The target is a ribosomal-protein-alanine N-acetyltransferase from Bacteria, and the sequence shown may be one domain of it.

Target sequence: MVIRETERLVLRELAPGDAVELFRIYSDPEVMRFMGAGPVSVEQERAGIESHIQNSYARHGYGLWGVVERESGTLIGRCGLLSCELHARAETEISYLLDRPYWRQGYASEACRAIMSMAFDELRLPRLLAFVAPANVASRRVAERLGCRQIGEAQYKQFGVVELFEGLRVEG

Starting binder, a nanobody (VHH) numbered sequentially along the chain: QVQLQESGGGLVQPGGSLRLSCAASGTVIVYNSMGWYRQAPGKERELVASISATGFIDYAESVEGRFTISRDNVKNTLYLQMNSLKPEDTAMYYCRDITSDSWGQGTQVTVSS

Here is the predicted structure of the unmutated complex.
Amino acid sequence: MVIRETERLVLRELAPGDAVELFRIYSDPEVMRFMGAGPVSVEQERAGIESHIQNSYARHGYGLWGVVERESGTLIGRCGLLSCELHARAETEISYLLDRPYWRQGYASEACRAIMSMAFDELRLPRLLAFVAPANVASRRVAERLGCRQIGEAQYKQFGVVELFEGLRVEG
Amino acid sequence: QVQLQESGGGLVQPGGSLRLSCAASGTVIVYNSMGWYRQAPGKERELVASISATGFIDYAESVEGRFTISRDNVKNTLYLQMNSLKPEDTAMYYCRDITSDSWGQGTQVTVSS
Repeated sequence: MVIRETERLVLRELAPGDAVELFRIYSDPEVMRFMGAGPVSVEQERAGIESHIQNSYARHGYGLWGVVERESGTLIGRCGLLSCELHARAETEISYLLDRPYWRQGYASEACRAIMSMAFDELRLPRLLAFVAPANVASRRVAERLGCRQIGEAQYKQFGVVELFEGLRVEG
Repeated sequence: QVQLQESGGGLVQPGGSLRLSCAASGTVIVYNSMGWYRQAPGKERELVASISATGFIDYAESVEGRFTISRDNVKNTLYLQMNSLKPEDTAMYYCRDITSDSWGQGTQVTVSS
């Protein structure tokens, strides 16, 4: 199902067949530099997508969506909204991951801007959180371009302390 | 159906350690936010630790520095390493898949001299 279209992108629900291309993207160590361990096989990725359809899309109306370059039809990554908790309160994290050839072309900002618009205007979420490793300058710039503000620090797996950003609904 | 099975609870002396495990089926936790919660008798259930799908970790103040949450994507299992246990850590401990809002049955931890 198509979720949003932008100037250059189609954001759509993942399907089990996307597992092969997503696993290939996750196999690039530079793409995963600031991420935890990904799936260990195409089969695990496929099972993860099937579980995500049932446990996130169907339950919340949101999740990780495929980022497709409109002109080529190529799946170039995934982005979206993930349930989490902070200080015992339900929260929603915005996250993106793109295949390396598509970096530094504004695709991350373009995708995330569409997702934030949906999150606030349609899903009526009160805020979004983003977690950025200190060395991940590109993701910090994306968060800042989206109007997110750093509100503190948080613990993140093997990377230790990370920067915690908050995106708020603009009243208006 | 999501099923979560906790194990590793028991009786331990103050200052001791336990490791809780939560084996998951019907879900693949690599995509999920997961958490450990506890409920002492006569008290409300409270968050102990959570780990988001992307790896953000949050601890209750009362356990920070003593407890460590982790997960093993190969075994599809969530862990809670509990060190320097105190009598006030006595509770039933529950695993939760935050993404699907599914709960395990719990495992008892009792810290007494």

Every structure and every binding outcome described here is a computed prediction, not a laboratory measurement.

What happens when the binder's CDR1 residue Y31 becomes leucine and its CDR3 residue I98 becomes valine, as Y31L and I98V? The modelled interface deteriorates, so the parent sequence stays as it is. In the parent, Y31 hydrogen-bonds to target E45 and lies against E45 and G48 on a target helix. L31 keeps only the G48 contact. V98 shifts from target E85 to C84, and binder S33 loses its hydrogen bond to the backbone of target S83. A likely reason is that leucine has no polar group to offer E45, though the two edits are not separated.

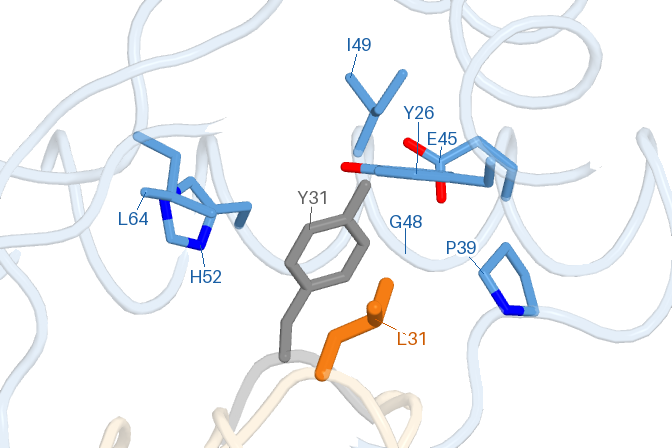
Close-up of Y31L, with the old side chain in gray, the new one in orange and target residues including E45, G48 and H52 in blue. Here and below, any dashes link polar atoms that lie close in one sampled model; some don't hold up in repeat predictions, and the text doesn't count them.

Can Y31 give up only its hydroxyl, as Y31F, while T27 nearby in CDR1 becomes asparagine, as T27N? This mutant is predicted to be deleterious, and neither edit is kept. F31 still rests against target E45 and G48 and adds P39, but the hydrogen bond to E45 is gone. N27 trades T27's hydrogen bond to target S51 for one to Q44, and binder V28 loses its contacts with target A47 and G48. The missing hydroxyl probably matters, since the ring contacts survive, but the change at 27 may contribute.

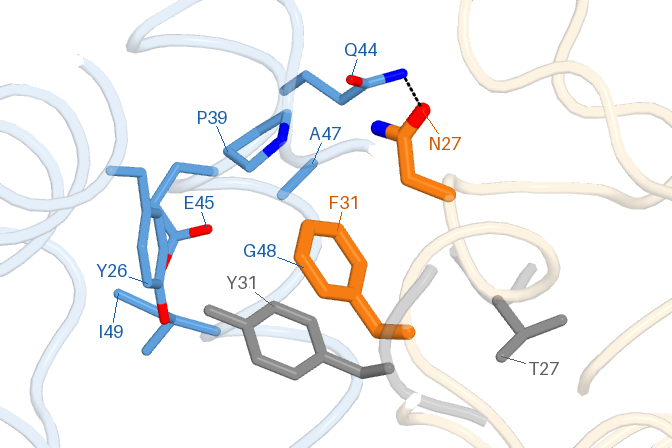
Close-up of Y31F and T27N beside target residues Q44, E45, A47 and G48.

How does the interface respond to two swaps among aliphatic side chains, I57V in CDR2 and I98L in CDR3? The pair is predicted to be neutral, and the parent sequence is left unchanged. V57 keeps the backbone-to-backbone hydrogen bond with target Q155 and the contacts with Q155 and K157, while also touching Y156. L98 stays on target E85 and reaches C84 as well. The likely explanation is that all these side chains are greasy and similar in size, so little is disturbed.

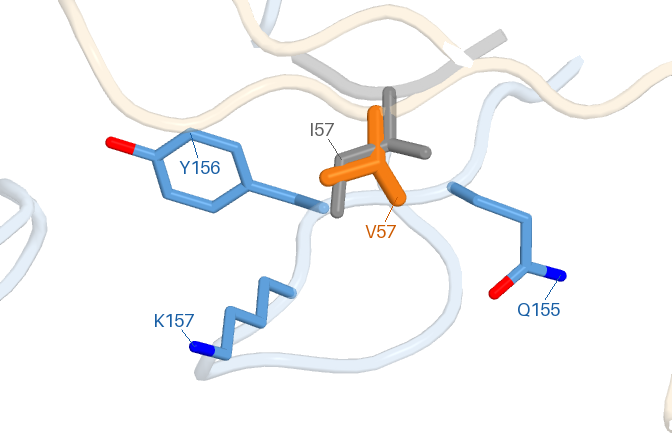
Close-up of I57V beside target residues Q155, Y156 and K157.

Would a positive charge opposite target E45 help, with Y31R in CDR1 and D101W in CDR3? The model says this mutant is less likely to bind, and the parent sequence stands. R31 does form a salt bridge with target E45, but Y31's packing against E45 and G48 disappears. At the other edge, D101 gives up its salt bridge with target R59, and W101 leans on H60 instead. One plausible reading is that the new charge pair does not make up for the lost one and the lost tyrosine packing; the pairing leaves their shares unknown.

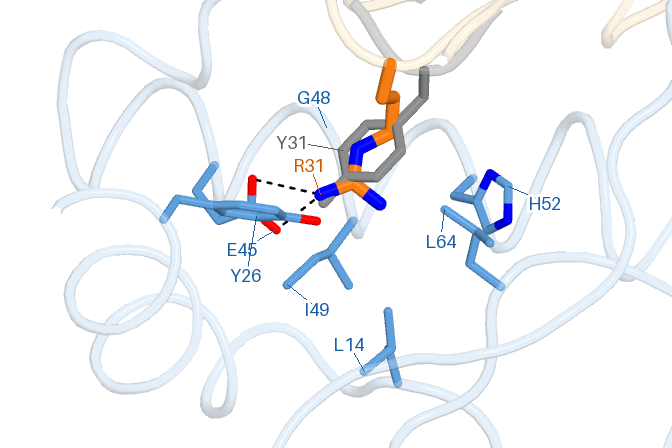
Close-up of Y31R beside target residues E45, G48 and H52.

What do two small side chains contribute when both become valine, as S33V in CDR1 and A53V in CDR2? The double edit is predicted to diminish binding, so it is not carried forward. S33 hydrogen-bonds to the backbone of target S83 and touches C84; V33 keeps only C84. V53 remains against target L82, just as A53 does. Binder I57 also loses its backbone hydrogen bond with target Q155. Valine's extra bulk may be unwelcome here, but the contacts do not show which edit is responsible.

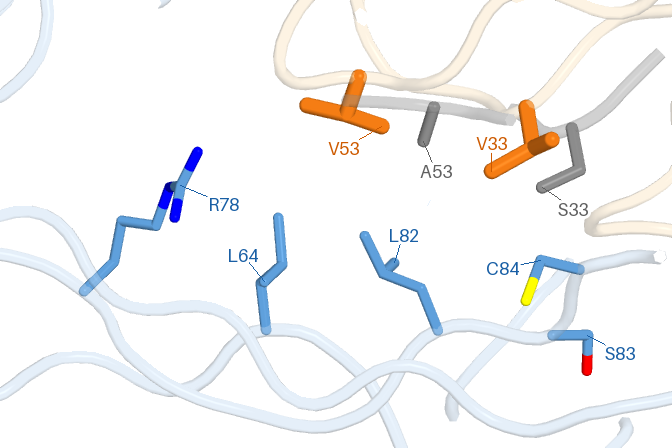
Close-up of S33V and A53V beside target residues L82, S83 and C84.

What if CDR2 gains a long, greasy side chain through S52M while CDR3 loses one through S100G? The modelled interface deteriorates, and the parent sequence remains. S52 hydrogen-bonds to target E93, whereas M52 turns to F131. G100 keeps the backbone hydrogen bond to target R59 but not the contact with N55. Contacts from binder L47 to target A88 and from binder A53 to L82 vanish too. Methionine cannot replace serine's hydrogen bond to an acidic residue, which may explain part of the loss.

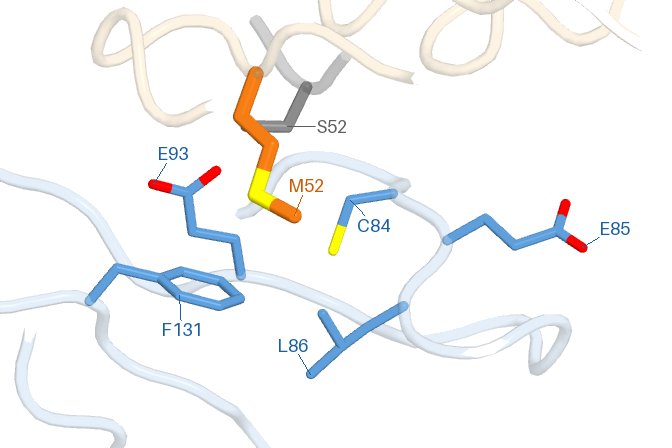
Close-up of S52M beside target residues E85, E93 and F131.

What follows from adding one carbon at position 30 and removing a hydroxyl at position 33, both in CDR1, as V30I and S33A? This mutant is predicted to be advantageous, and both edits enter the parent sequence. V30 makes only slight contact with target A37, G38 and P39, while I30 settles against P39. A33 lies lightly by target S83 and C84 and no longer has S33's hydrogen bond to the S83 backbone. Elsewhere, binder T27 gains a hydrogen bond to target N55 and Y31 one to Y26. Isoleucine's larger greasy surface may help, but the contacts do not settle how the gain is shared.

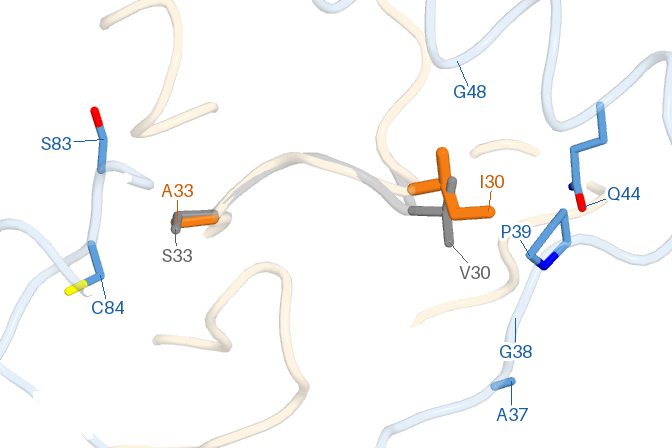
Close-up of V30I and S33A beside target residues P39, G48, S83 and C84.

Can two acidic residues find partners, with N32D in CDR1 and G55D in CDR2? The pair is predicted to boost binding, and both aspartates join the parent sequence. N32 has no lasting partner on the target, whereas D32 hydrogen-bonds to helix residue N55. G55 only grazes target Y156 and K157; D55 sits against G36 and hydrogen-bonds to the backbone of A37. The natural inference is that polar side chains replace near-idle positions with specific contacts, although the edits are untested singly.

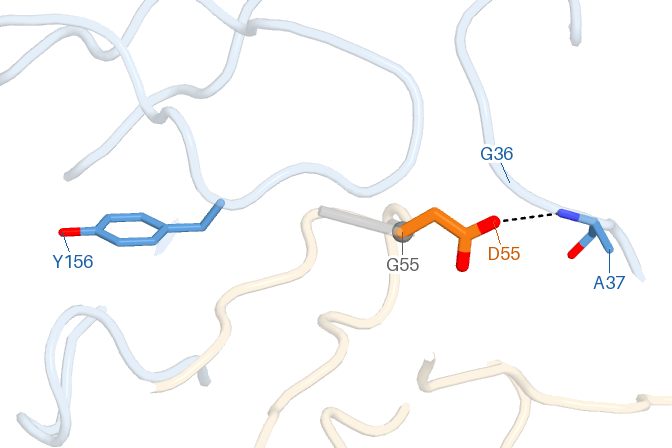
Close-up of G55D beside target residues G36, A37 and Y156.

How does the parent respond to a charge at CDR1 position 33 and an aromatic ring at CDR3 position 98, as A33D and I98Y? Binding is predicted to be much weaker, and neither edit is kept. D33 touches target C84 but lies near E93, which carries the same negative charge. Y98 actually gains neighbours, covering target S83 and C84 as well as E85. Meanwhile binder D32 loses its hydrogen bond to target N55 and Y31 loses the one to Y26. Repulsion between D33 and E93 is a reasonable suspect, but Y98 cannot be cleared.

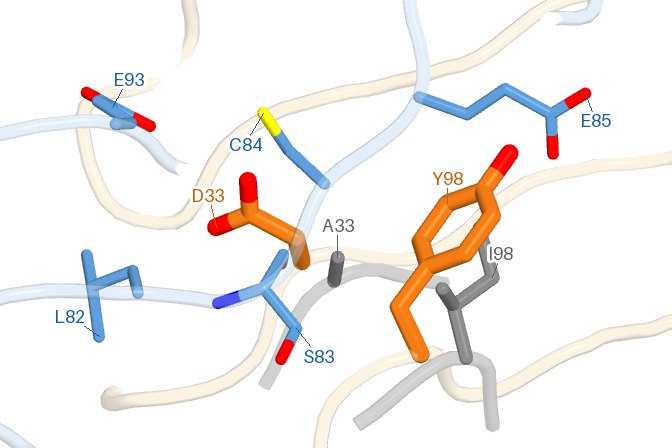
Close-up of A33D and I98Y beside target residues S83, C84, E85 and E93.

What if CDR1 turns polar at position 30 and bulky at position 33, as I30N and A33Y? The predicted outcome is a large loss, and the parent sequence is unchanged. By now I30 rests on target Q44 and G48; N30 has only faint contact with G38, P39 and Q44. Y33 gains packing on target C84. Yet binder T27, Y31 and D32 lose hydrogen bonds to target S51, Y26 and N55, respectively. A large ring at 33 may crowd the loop, while asparagine is a poor substitute for a greasy side chain at 30.

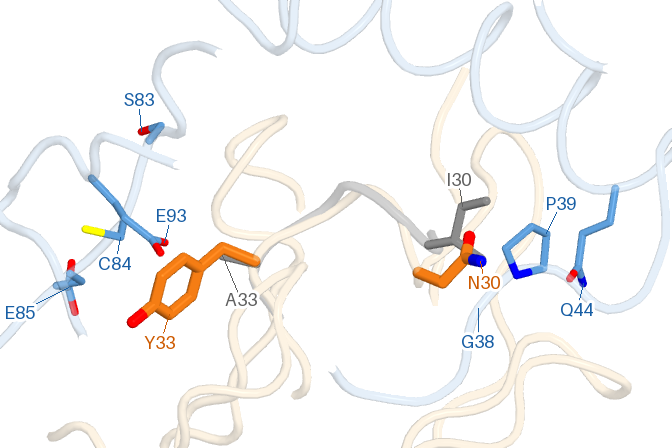
Close-up of I30N and A33Y beside target residues P39, Q44, C84 and E93.

Does it matter if V28 in CDR1 grows to leucine and I57 in CDR2 becomes acidic, as V28L and I57E? The double edit is predicted to be tolerated, with no real change, so the parent sequence keeps V28 and I57. L28 retains the contacts with target A47 and G48 and the backbone hydrogen bond to S51. E57 still touches target K157 and regains a backbone-to-backbone hydrogen bond with Q155. Glutamate's charge is opposite to that of K157, which may be why it is accepted there.

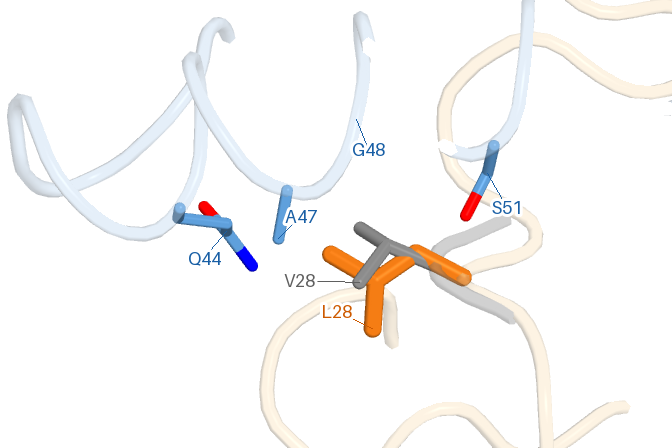
Close-up of V28L beside target residues Q44, A47, G48 and S51.

How does leucine fare at CDR2 position 52 when CDR3 position 98 is shortened, as S52L and I98V? The mutant is less likely to bind, by the model, and is set aside. S52 is only lightly engaged with target C84 and E93 in this parent, while L52 packs against C84 and F131. V98 leaves target E85 for C84. Hydrogen bonds from binder T27 to target S51 and from Y31 to Y26 are lost. More greasy contact at 52 evidently does not guarantee a better prediction, and the contacts do not say which edit weighs more.

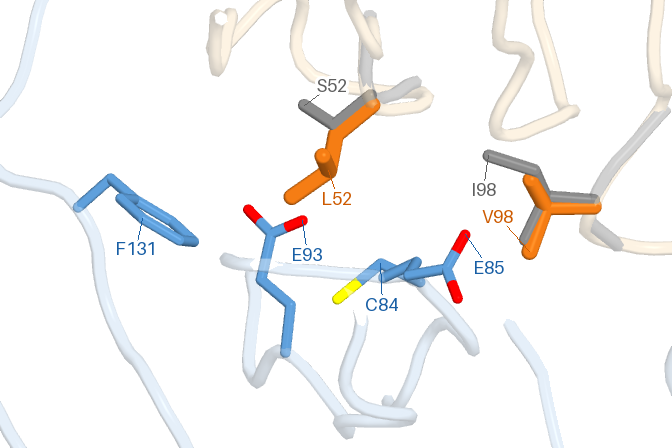
Close-up of S52L and I98V beside target residues C84, E85, E93 and F131.

What does an acidic side chain do at CDR1 position 31, with S100A alongside in CDR3? Y31E and S100A together are predicted to be damaging, and the parent sequence stays put. Y31 now hydrogen-bonds to target Y26 and E45 and packs on E45, G48, H52 and L64. E31 keeps only G48 and faces the like charge of E45. A100 still touches target N55, as S100 does. Charge repulsion and the loss of the ring are the likelier causes, though D32's hydrogen bond to target N55 also goes.

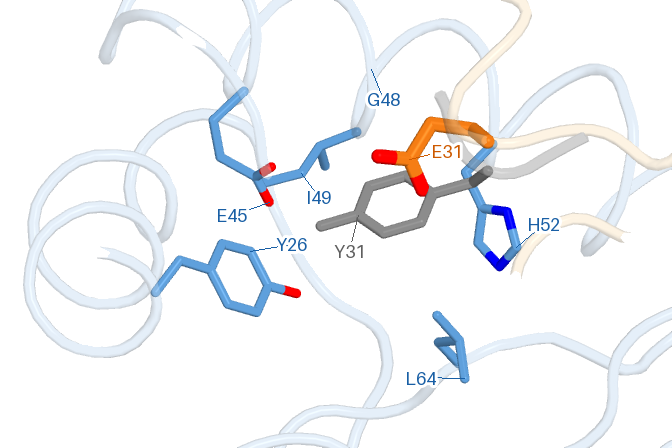
Close-up of Y31E beside target residues Y26, E45, G48, H52 and L64.

Can a small polar residue stand in for the tyrosine, as Y31S, while CDR2 loses a charge, as D55N? The modelled interface deteriorates, and neither edit is adopted. S31 makes no lasting contact with the target. N55 on the binder, by contrast, finds new partners: it hydrogen-bonds to the backbone of target M35, touches Y156 and K157, and pairs backbone-to-backbone with K157. Serine is probably too short to do tyrosine's work, but the lost negative charge at 55 could also count.

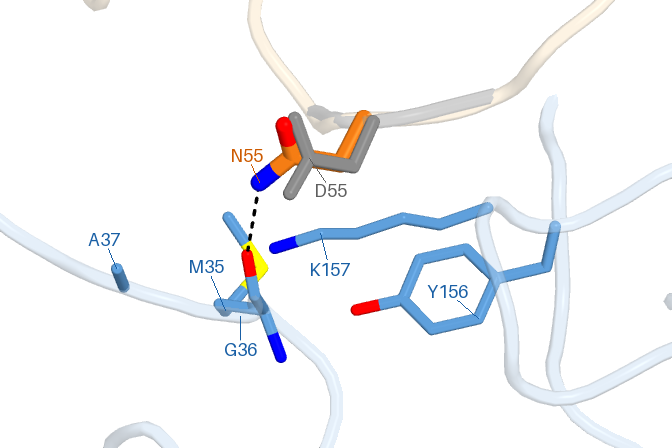
Close-up of D55N beside target residues M35, G36, A37, Y156 and K157.

What if the acid at CDR2 position 55 gets longer and its neighbour loses an aromatic ring, as D55E and F56I? The pair is predicted to be beneficial, and both edits enter the parent sequence. E55 leaves target G36 and A37, touching Y156 and K157 and forming a backbone-to-backbone hydrogen bond with K157. F56 contacts target L86, F131, A154 and V162; I56 makes a smaller set, F131 and Y156. Binder D58 also gains a hydrogen bond to the backbone of target A88. A negative charge near K157 may help, but the separate effects are unknown.

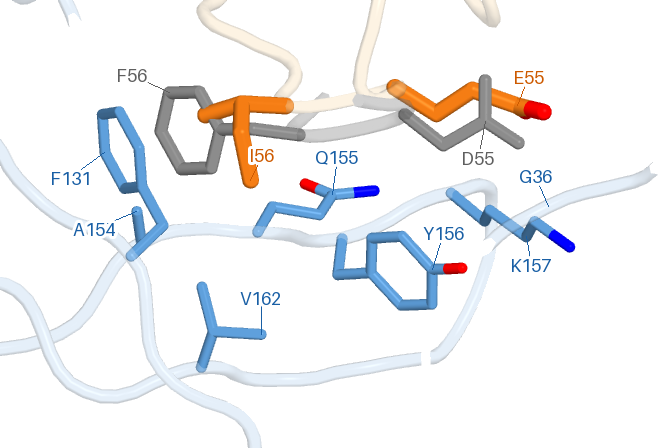
Close-up of D55E and F56I beside target residues F131, A154, Y156, K157 and V162.

Does an aromatic ring suit CDR1 position 32, with a proline placed at CDR2 position 59, as D32F and Y59P? Binding is predicted to diminish, so D32 and Y59 stay. D32 hydrogen-bonds to target N55, whereas F32 packs on S51 and H52. P59 makes the same faint contact with target Q155 as Y59. Binder T27 loses its hydrogen bonds to target S51 and N55. The loss of polar partners around the helix is a plausible cause, though proline's effect on the loop cannot be excluded.

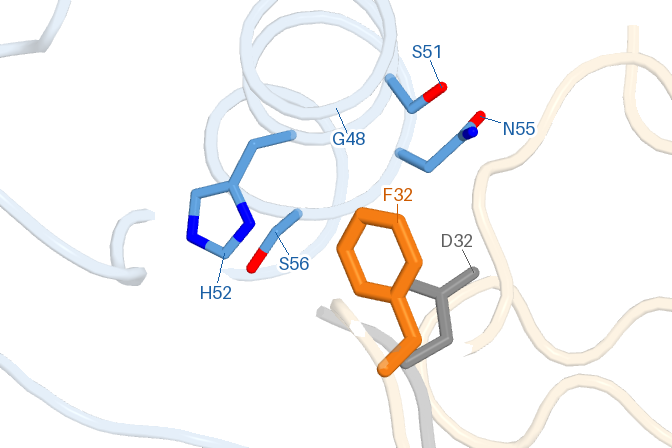
Close-up of D32F beside target residues S51, H52 and N55.

What becomes of the interface when CDR1 position 30 turns to proline and CDR3 position 96 loses its positive charge, as I30P and R96Y? The mutant is predicted to be deleterious, and the parent sequence is retained. I30 rests on target Q44 and G48, but P30 has no lasting contact. R96 forms a salt bridge with target E85, and Y96 finds no steady partner. The loss of that charge pair and of I30's greasy contact offers a simple explanation, without dividing the blame.

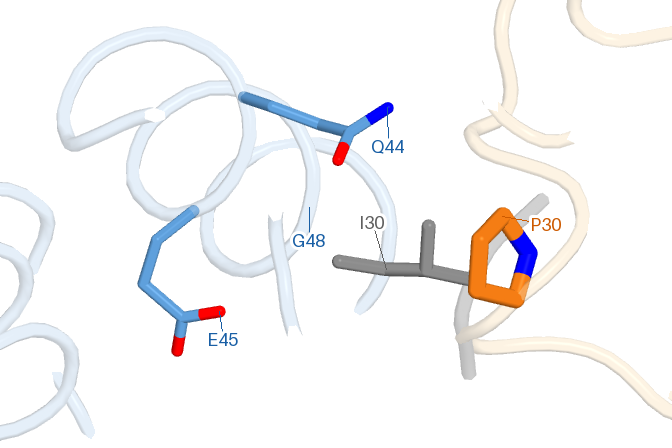
Close-up of I30P beside target residues Q44, E45 and G48.

The best design overall therefore carries V30I, N32D, S33A, G55E and F56I relative to the start, and is predicted to bind far better than it.

Final binder sequence: QVQLQESGGGLVQPGGSLRLSCAASGTVIIYDAMGWYRQAPGKERELVASISATEIIDYAESVEGRFTISRDNVKNTLYLQMNSLKPEDTAMYYCRDITSDSWGQGTQVTVSS

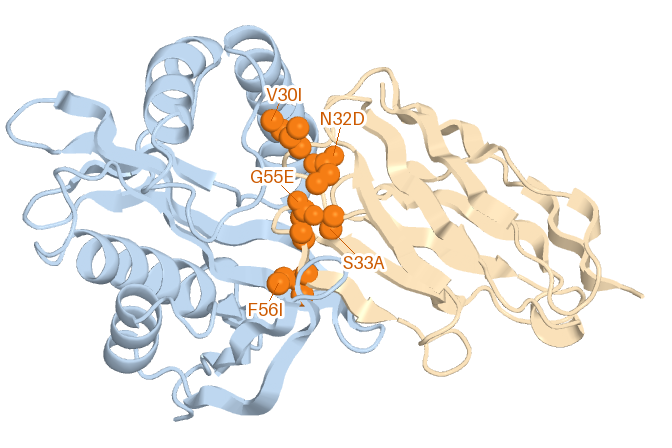
The whole final complex, with the target in pale blue, the binder in pale orange and the side chains that differ from the start as orange spheres.

What, then, does this target want from a binder? The predictions favor a CDR1 that lies along the target helix holding E45, G48, S51 and N55. Binder position 31 is the clearest lesson: tyrosine combines a ring with a hydroxyl, and leucine, phenylalanine, arginine, glutamate and serine all fare worse, albeit each with a second edit. Position 30 favors a greasy isoleucine over asparagine or proline, and position 32 an aspartate that can reach target N55. Position 33 seems to want something small and uncharged: alanine appears in a winning pair, while valine, aspartate and tyrosine appear in losing ones.

In CDR2, glutamate at 55 and isoleucine at 56 are favored together, near target K157 and F131. Position 57 is forgiving, accepting valine or glutamate in neutral pairs, while methionine or leucine at 52 is best avoided. In CDR3, the predictions favor keeping R96 opposite target E85 and D101 opposite R59, since the mutants that break these salt bridges do worse. Position 98 accepts leucine in a neutral pair, but valine and tyrosine occur only in losing ones. Above all, a new contact is not a gain in itself: several losing mutants add packing or even a salt bridge while giving up contacts the parent already has. Because the edits come in pairs, these preferences are guides for single-edit tests, not settled rules.